User: The target is a bacterial Panacea domain-containing protein.

Target sequence: MNIHDATDYIIVQLTEGGVFLNVLKLQKLLYYCQAWSLAFNRGRLFPDSSFQAWVHGPVSREVYDRFLATKALYSSVNQADVREGFNPETLRQVDRAFINSVLEVYAPLTGDQLEEMTHREDPWLDARAGVSPSARSENAISDEIMQRYYAKRLEAAHA

Starting minibinder sequence: MTEREEDDELWRNIQNYEAARRARREAADAGLSDEVIDELDDAQNRLMRRILLQLARLGYIAR

Co-folded model of the target and the binder:
């Protein structure tokens, strides 16, 4: 699916649910949607989008650019930020159900909690190898490492 | 329910997810109806939701 459709869907779902959303949290929720799509062997949820290993965790450049002129990292994101004419019902039910499942687990956490989690996980750490914790980097996070790392959590449950 | 019992249930859900994923692929390849495909997609979605929630409860996803 298009990452901007997922962005708008997340805004609508969390706004209707009364759940706080800022730019940091939005980026992390999108990251975990892609990560678990790979872990469940569904491929990229966002085929044309990758995530970069920024200081504050994984970031989609396209979503960053969309909000750059109007929002800062901790700025709230709400219904007014949804693209005009967006209709959640035009999305595939399979994609909506998948995103809802990821949101059920991760949306109760704050953006700062989600960032801290990504800082402890192999995909971000691997893309930051040799880069100091505070240094800027736009290194792409590997799909292979994302798939392997999150799928390993499924295998750990078996062991 | 004990942690061991929940781990066993999680493992069964993971196996059932992979079986539903294979069945969905086979049904699509065989040209079965949209209703059969939708039922298999619904089964996969329910299992993925259960798996993710179980991973969170068992501490395999940070909370």
């Amino acid at each position: 699916m298009n990452i901007h459709d997922a962005t708008d869907y997340i805004i609508v779902q969390l706004t209707e649910g009364g759940v706080f959303l800022n730019v940091l949290k939005l980026q992390k929720l999108l990251y975990y949607c892609q990560a678990w799509s790979l872990a469940f062997n569904r491929g990229r949820l966002f085929p044309d989008s990758s995530f970069q290993a920024w200081v504050h965790g994984p970031v989609s450049r396209e979503v960053y650019d969309r909000f750059l002129a109007t929002k800062a990292l901790y700025s709230s994101v709400n219904q007014a930020d949804v693209r005009e004419g967006f209709n959640p019902e035009t999305l595939r039910q399979v994609d909506r159900a998948f995103i809802n499942s990821v949101l059920e687990v991760y949306a109760p956490l704050t953006g700062d909690q989600l960032e801290e989690m990504t800082h402890r996980e192999d995909p971000w750490l691997d893309a930051r190898a040799g880069v100091s914790p505070s240094a800027r980097s736009e290194n792409a996070i590997s799909d292979e490492i994302m798939q392997r790392y999150y799928a390993k959590r499924l295998e750990a449950a078996h062991a | 329910m004990t942690e061991r019992e929940e781990d066993d249930e999680l493992w069964r859900n993971i196996q059932n997810y992979e079986a539903a994923r294979r069945a969905r692929r086979e049904a699509a390849d065989a040209g079965l109806s949209d209703e059969v495909i939708d039922e298999l997609d619904d089964a996969q979605n329910r299992l993925m939701r259960r798996i993710l929630l179980q991973l969170a409860r068992l501490g395999y996803i940070a909370r």

Model: All structures and effects discussed here are predicted by a model, and none has been tested experimentally.

User: True or false: with R22A and R57K, the binder no longer binds as well as the starting design.

Model: False; it is predicted to bind about as well. The binder's Arg22, in the first helix, and Arg57, in the second, have no lasting contact with the target, nor do their replacements. The starting design remains the running best.

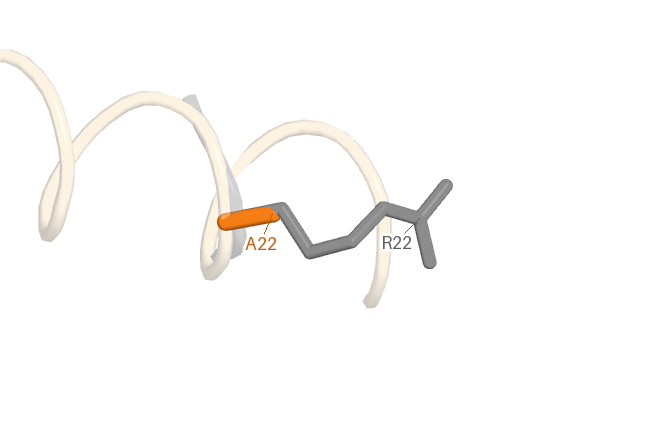
R22A, with the old side chain gray and the new one orange; target residues, blue in the close-ups, are too distant to appear here. The close-ups each come from a single predicted structure, whose polar contacts are dashed; the text counts only contacts that most of the models share.

User: How would binding shift if the binder took on I51N?

Model: It is predicted to weaken, so the mutation is dropped. Ile51, in the binder's second helix, rests against the target's Phe40. Asparagine still reaches that ring, but a polar amide is probably a poorer partner for it than a hydrophobic side chain.

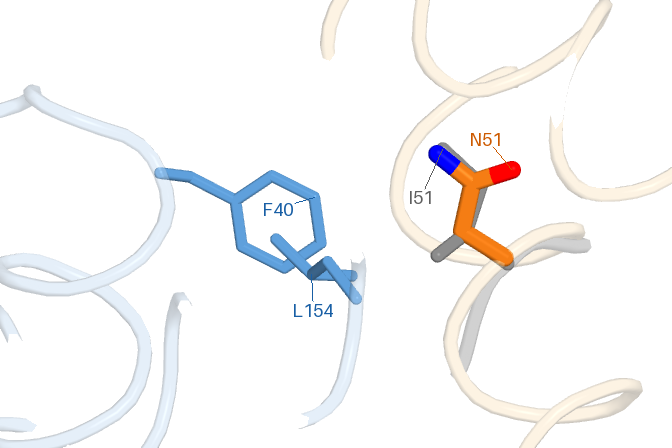
I51N with the target's Phe40 and Leu154.

User: How would L52A change the binder's engagement with the target?

Model: It greatly weakens predicted engagement and is discarded. The binder's Leu52 nestles among the target's Trp36, Phe40, Ser101 and Val102. The mutant cannot be placed reliably on the target, plausibly because alanine leaves this largely hydrophobic pocket unfilled.

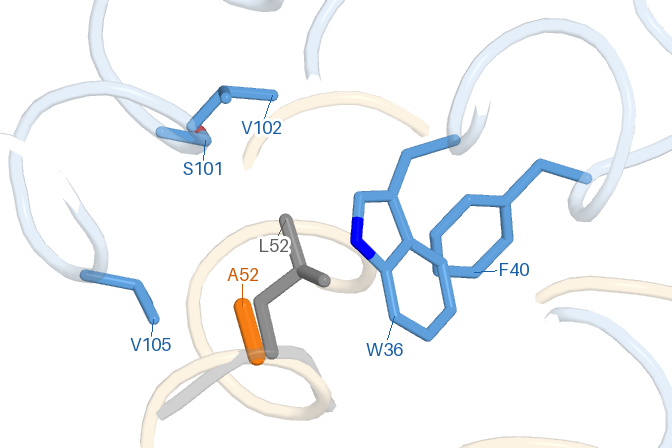
L52A, laid onto the earlier pose, with the target's Trp36, Phe40, Ser101 and Val102.

User: True or false: with R49V, the binder no longer binds as well as the running best.

Model: True; predicted binding is far weaker, so arginine stays. The binder's Arg49 lies against the target's Ser101 and forms a salt bridge with its Glu104. Valine keeps the serine contact but is short and uncharged, so the lost bridge is a likely cause.

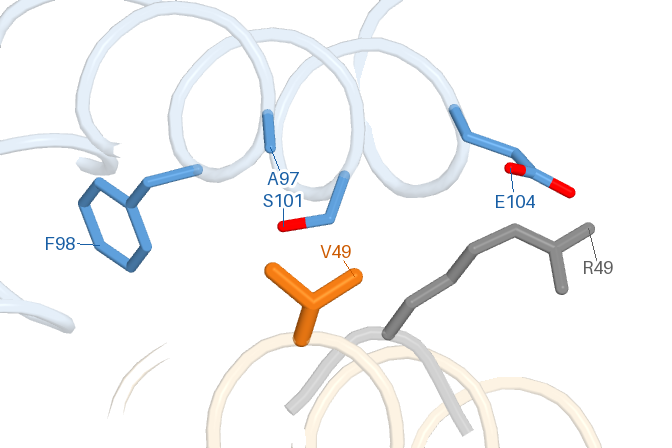
R49V with the target's Ser101 and Glu104.

User: How would binding shift with R21N and M48E together?

Model: It would probably not shift, and neither is kept. The binder's Arg21 hydrogen-bonds to the backbone of the target's Asn41, while Asn21 bonds to that of Phe40. Glu48 retains the binder's Met48 contacts with the target's Phe40, Arg42 and Phe98, and adds a salt bridge to Arg42. That pairing may offset the cost of a charge beside aromatic rings.

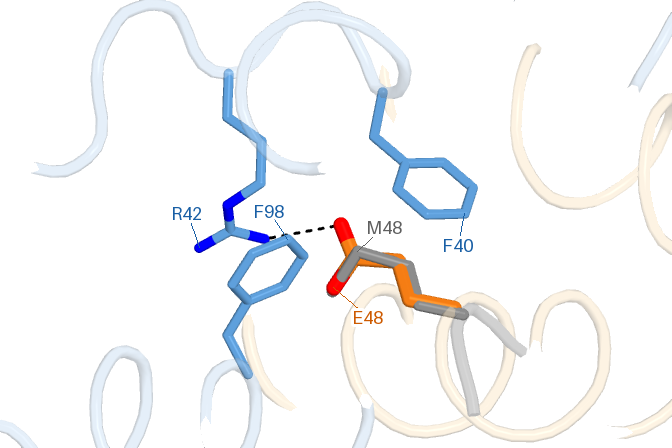
M48E with the target's Phe40, Arg42 and Phe98.

User: What would D41G do to engagement?

Model: It weakens predicted engagement and is left behind. Asp41, in the binder's second helix, leans on the target's Val94. Glycine gives up that contact and may also loosen the helix; the binder's Met48 loses touch with the target's Arg42 as well.

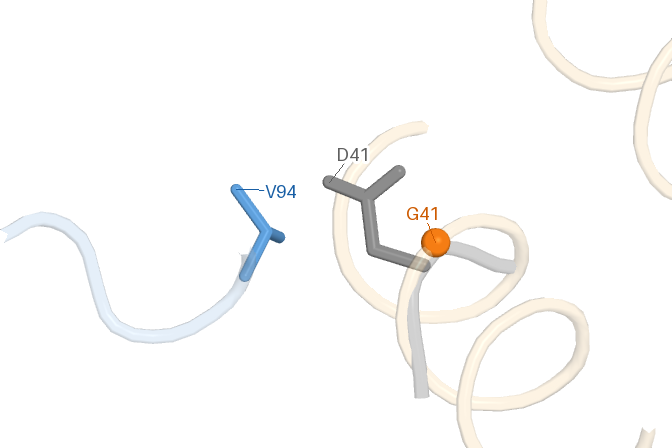
D41G with the target's Val94.

User: True or false: with Y17K and M48L, the binder no longer matches the running best.

Model: True; it is predicted to bind far less well, and both are dropped. The binder's Tyr17 lies against the target's Phe40 and hydrogen-bonds to its backbone, while the binder's Met48 touches the same residue. The mutant's position is uncertain. Losing the tyrosine ring or introducing a branched leucine could each disturb this patch.

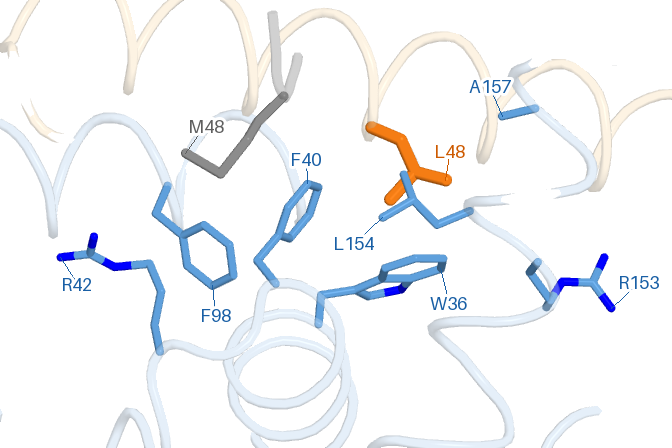
M48L with target residues including Phe40, Arg42 and Phe98.

User: How would binding shift if the binder took on D7P and M48R?

Model: It would likely weaken sharply, so neither is retained. The binder's Asp7 only grazes the target's Ala157, but proline could disrupt the first helix. Arginine at 48 would bring positive charge toward the target's Arg42. No dependable arrangement emerges, and either mutation could be responsible.

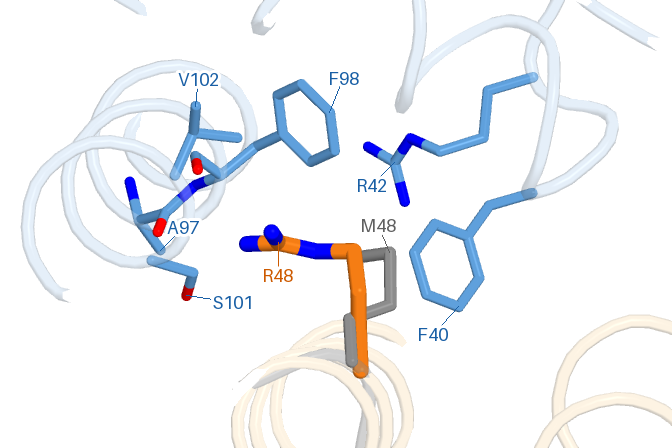
M48R, laid onto the earlier pose, with the target's Phe40, Arg42 and Phe98.

User: How would A62G change engagement?

Model: It leaves predicted engagement about the same and is not adopted. Ala62, in the binder's tail, touches the target's Met117. Glycine trades that for a backbone hydrogen bond to the target's Arg120, apparently an even exchange.

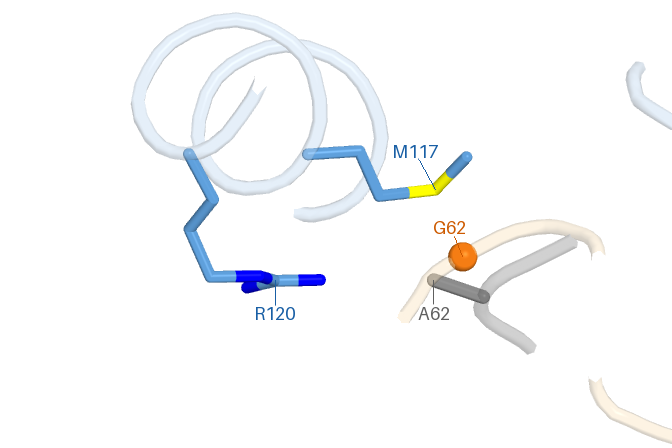
A62G with the target's Met117 and Arg120.

User: True or false: with A56V, the binder no longer binds as well as the running best.

Model: False; predicted binding is similar, and the running best stands. Either residue at 56 meets the target's Val105. The binder's Arg63 gains contacts with the target's Val105 and Leu109, while its Leu52 loses the target's Val102. Extra hydrophobic bulk seems to bring no net benefit.

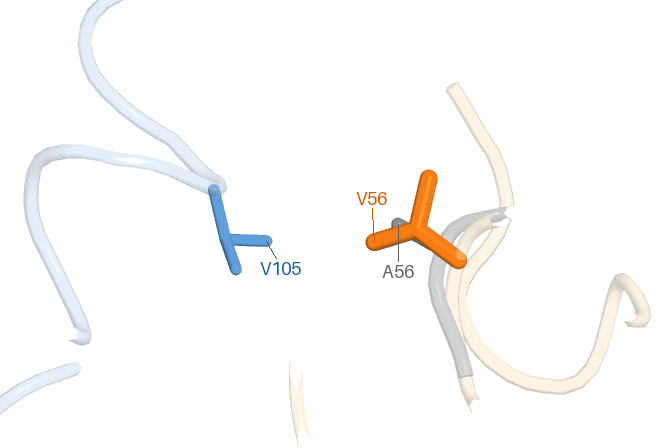
A56V with the target's Val105.

User: How would binding shift with N45S?

Model: It would probably strengthen, making this mutant the running best. Asn45, in the binder's second helix, sits against the target's Ala97, whereas serine just brushes that residue and Val94. The contacts do not explain the gain, though a smaller side chain may fit more easily.

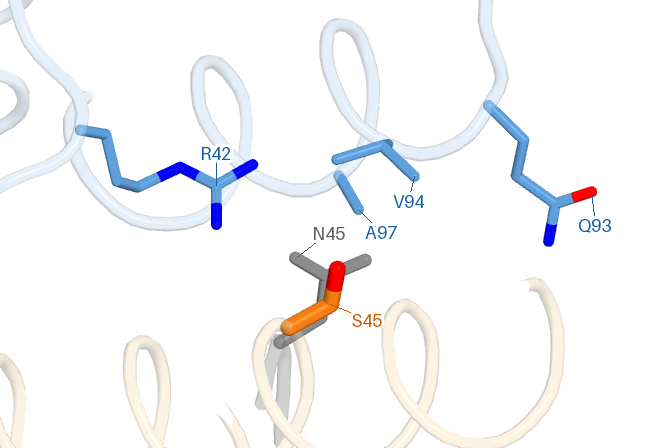
N45S with target residues including Val94 and Ala97.

User: How would L10F and Y17K change engagement?

Model: They greatly weaken predicted engagement and are discarded. In the binder's first helix, Leu10 touches the target's Ala157 and Tyr17 holds its Phe40; the mutant has no trustworthy placement. Both mutants carrying Y17K fare badly, which suggests the tyrosine matters, although neither changes it alone.

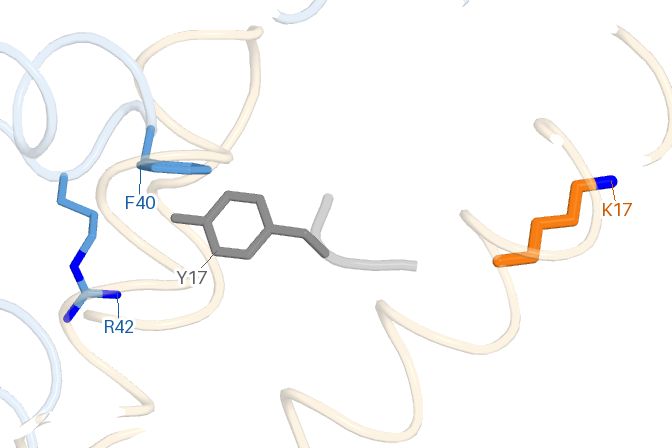
Y17K, laid onto the earlier pose, with the target's Phe40 and Arg42.

User: True or false: with D8E, the binder falls short of the running best.

Model: False; it is expected to bind just as well, and Asp8 stays. Neither acidic residue at this first-helix position keeps contact with the target. A hydrogen bond appears between the binder's Glu18 and the target's Asn41, without evident benefit.

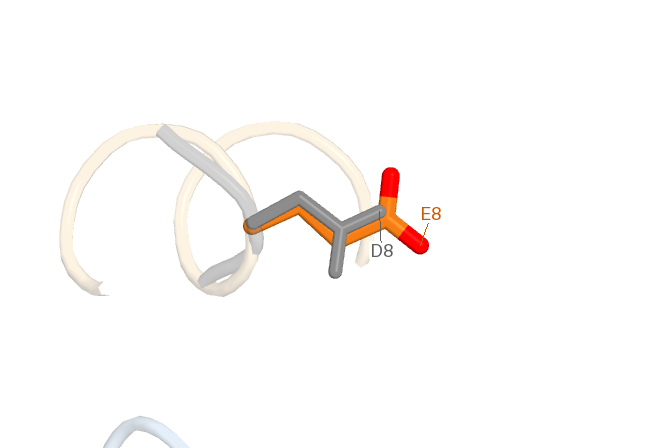
D8E, with no target residue close enough to be drawn.

User: How would binding shift if the binder took on R21K and M48R?

Model: It would likely weaken greatly, so both are dropped. The binder's Arg21 touches the target's Asn41, and its Met48 lies by the target's Phe40, Arg42 and Phe98. The mutant cannot be positioned with confidence. Repulsion from Arg42 would fit both poor results with M48R and the tolerance of glutamate, but each came with a second mutation.

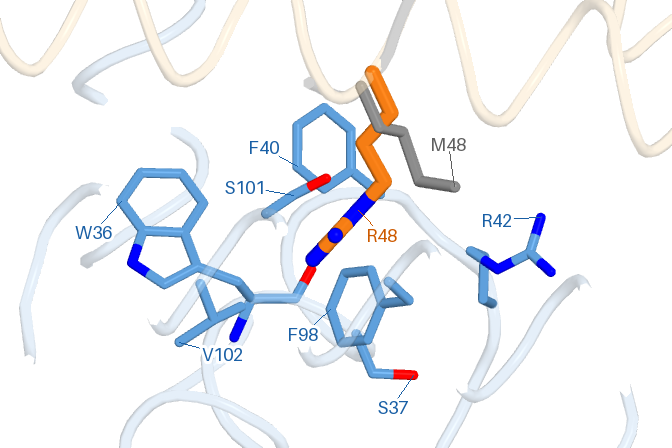
M48R, laid onto the earlier pose, with target residues including Phe40, Arg42 and Phe98.

User: What would L52Y do to engagement?

Model: It sharply weakens predicted engagement, and leucine stays. Tyrosine brings a bulky ring and a hydroxyl to the pocket formed by the target's Trp36, Phe40, Ser101 and Val102, and no reliable complex results. With alanine also faring badly, the pocket seems to need something close to leucine's size.

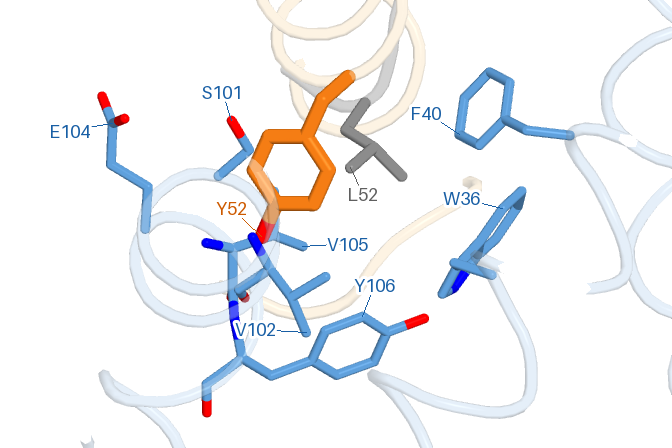
L52Y, laid onto the earlier pose, with the target's Trp36, Phe40, Ser101 and Val102.

User: True or false: with A62G added to the Ser45 design, the binder no longer binds as well.

Model: False; predicted binding is about equal, so alanine remains. Here the binder's Ala62 only skims the target's Met117 and Arg120, and glycine skims just Met117. The methyl group appears to contribute little.

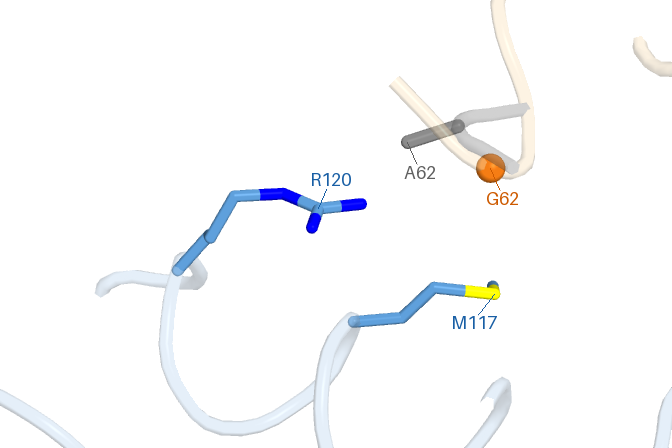
A62G with the target's Met117 and Arg120.

User: How would binding shift with I14V and A56K?

Model: It would probably strengthen, and both enter the running best. The binder's Val14 keeps isoleucine's contact with the target's Leu154. Lys56 still touches the target's Val105 and now hydrogen-bonds to its backbone, which alanine's side chain cannot do. That bond may help, but other contacts also appear, including the binder's Asp7 with the target's Ala157, and neither mutation is tried alone.

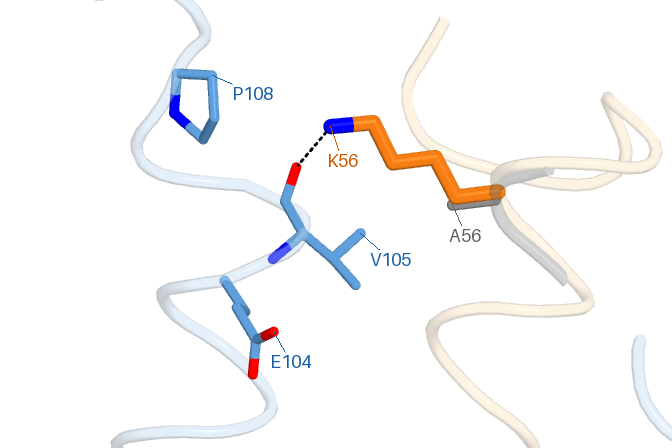
A56K with the target's Glu104, Val105 and Pro108.

User: How would L32E and L55G change engagement?

Model: They strengthen predicted engagement, and both join the running best. Position 32, in a binder loop, has no persistent target contact either way. Glycine at 55 gives up leucine's contacts with the target's Trp36 and Arg153, while the binder's Ile51 gains the target's Leu154 and its Tyr60 gains the target's Ala157. Less bulk might let the surfaces settle together, or glutamate might better suit the loop; the effects cannot be separated.

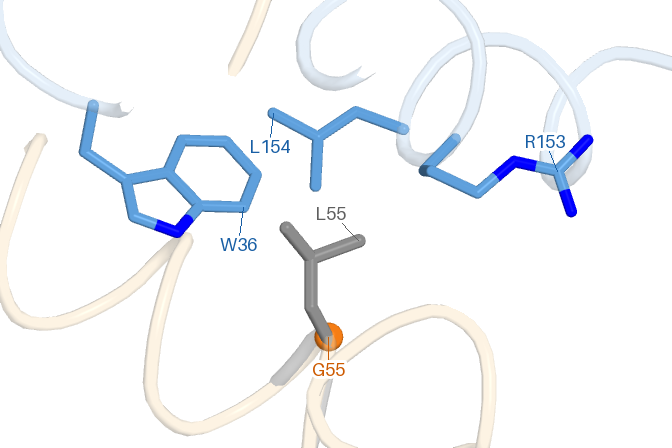
L55G with the target's Trp36, Arg153 and Leu154.

User: True or false: with R49K, the binder no longer binds as well as the running best.

Model: False; it is predicted to bind about as well, and arginine is retained. Lysine preserves the contact with the target's Ser101 and the salt bridge to its Glu104. Set beside the valine result, this suggests that a long, positive side chain is what counts.

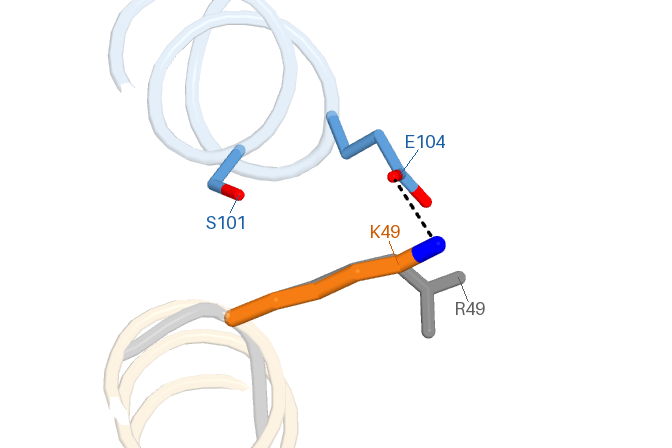
R49K with the target's Ser101 and Glu104.

User: Which design is best overall?

Model: The one carrying I14V, L32E, N45S, L55G and A56K. It is predicted to bind far better than the start, with a confidently modelled interface.

Final sequence: MTEREEDDELWRNVQNYEAARRARREAADAGESDEVIDELDDAQSRLMRRILLQGKRLGYIAR

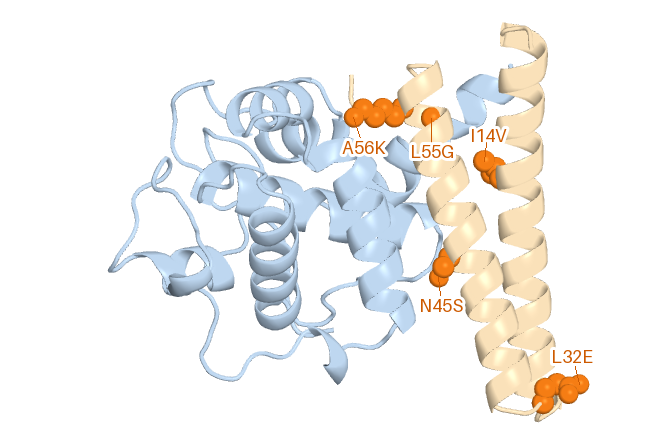
The final complex, with the target pale blue, the binder pale orange and the side chains that differ from the start as orange spheres.

User: What does this target want from a binder?

Model: The predictions favor a hydrophobic center: the binder's Leu52 in the pocket at the target's Trp36, Phe40 and Val102, with the binder's Ile51, Met48 and probably Tyr17 gathered around Phe40. They also favor arginine or lysine at binder position 49, facing the target's Glu104.

Around that center, they favor keeping the binder's Asp41 against the target's Val94 and using a small serine at 45. Lysine at 56, reaching the target's Val105 backbone, and glycine at 55 belong to improved designs, though only with partner mutations. Binder positions 8, 22, 57 and 62 tolerate the changes tried.

The predictions argue against a much smaller or larger residue at 52, a polar amide at 51, a short uncharged residue at 49 and glycine at 41. Less certainly, they argue against lysine at 17 and against arginine at 48, beside the target's Arg42.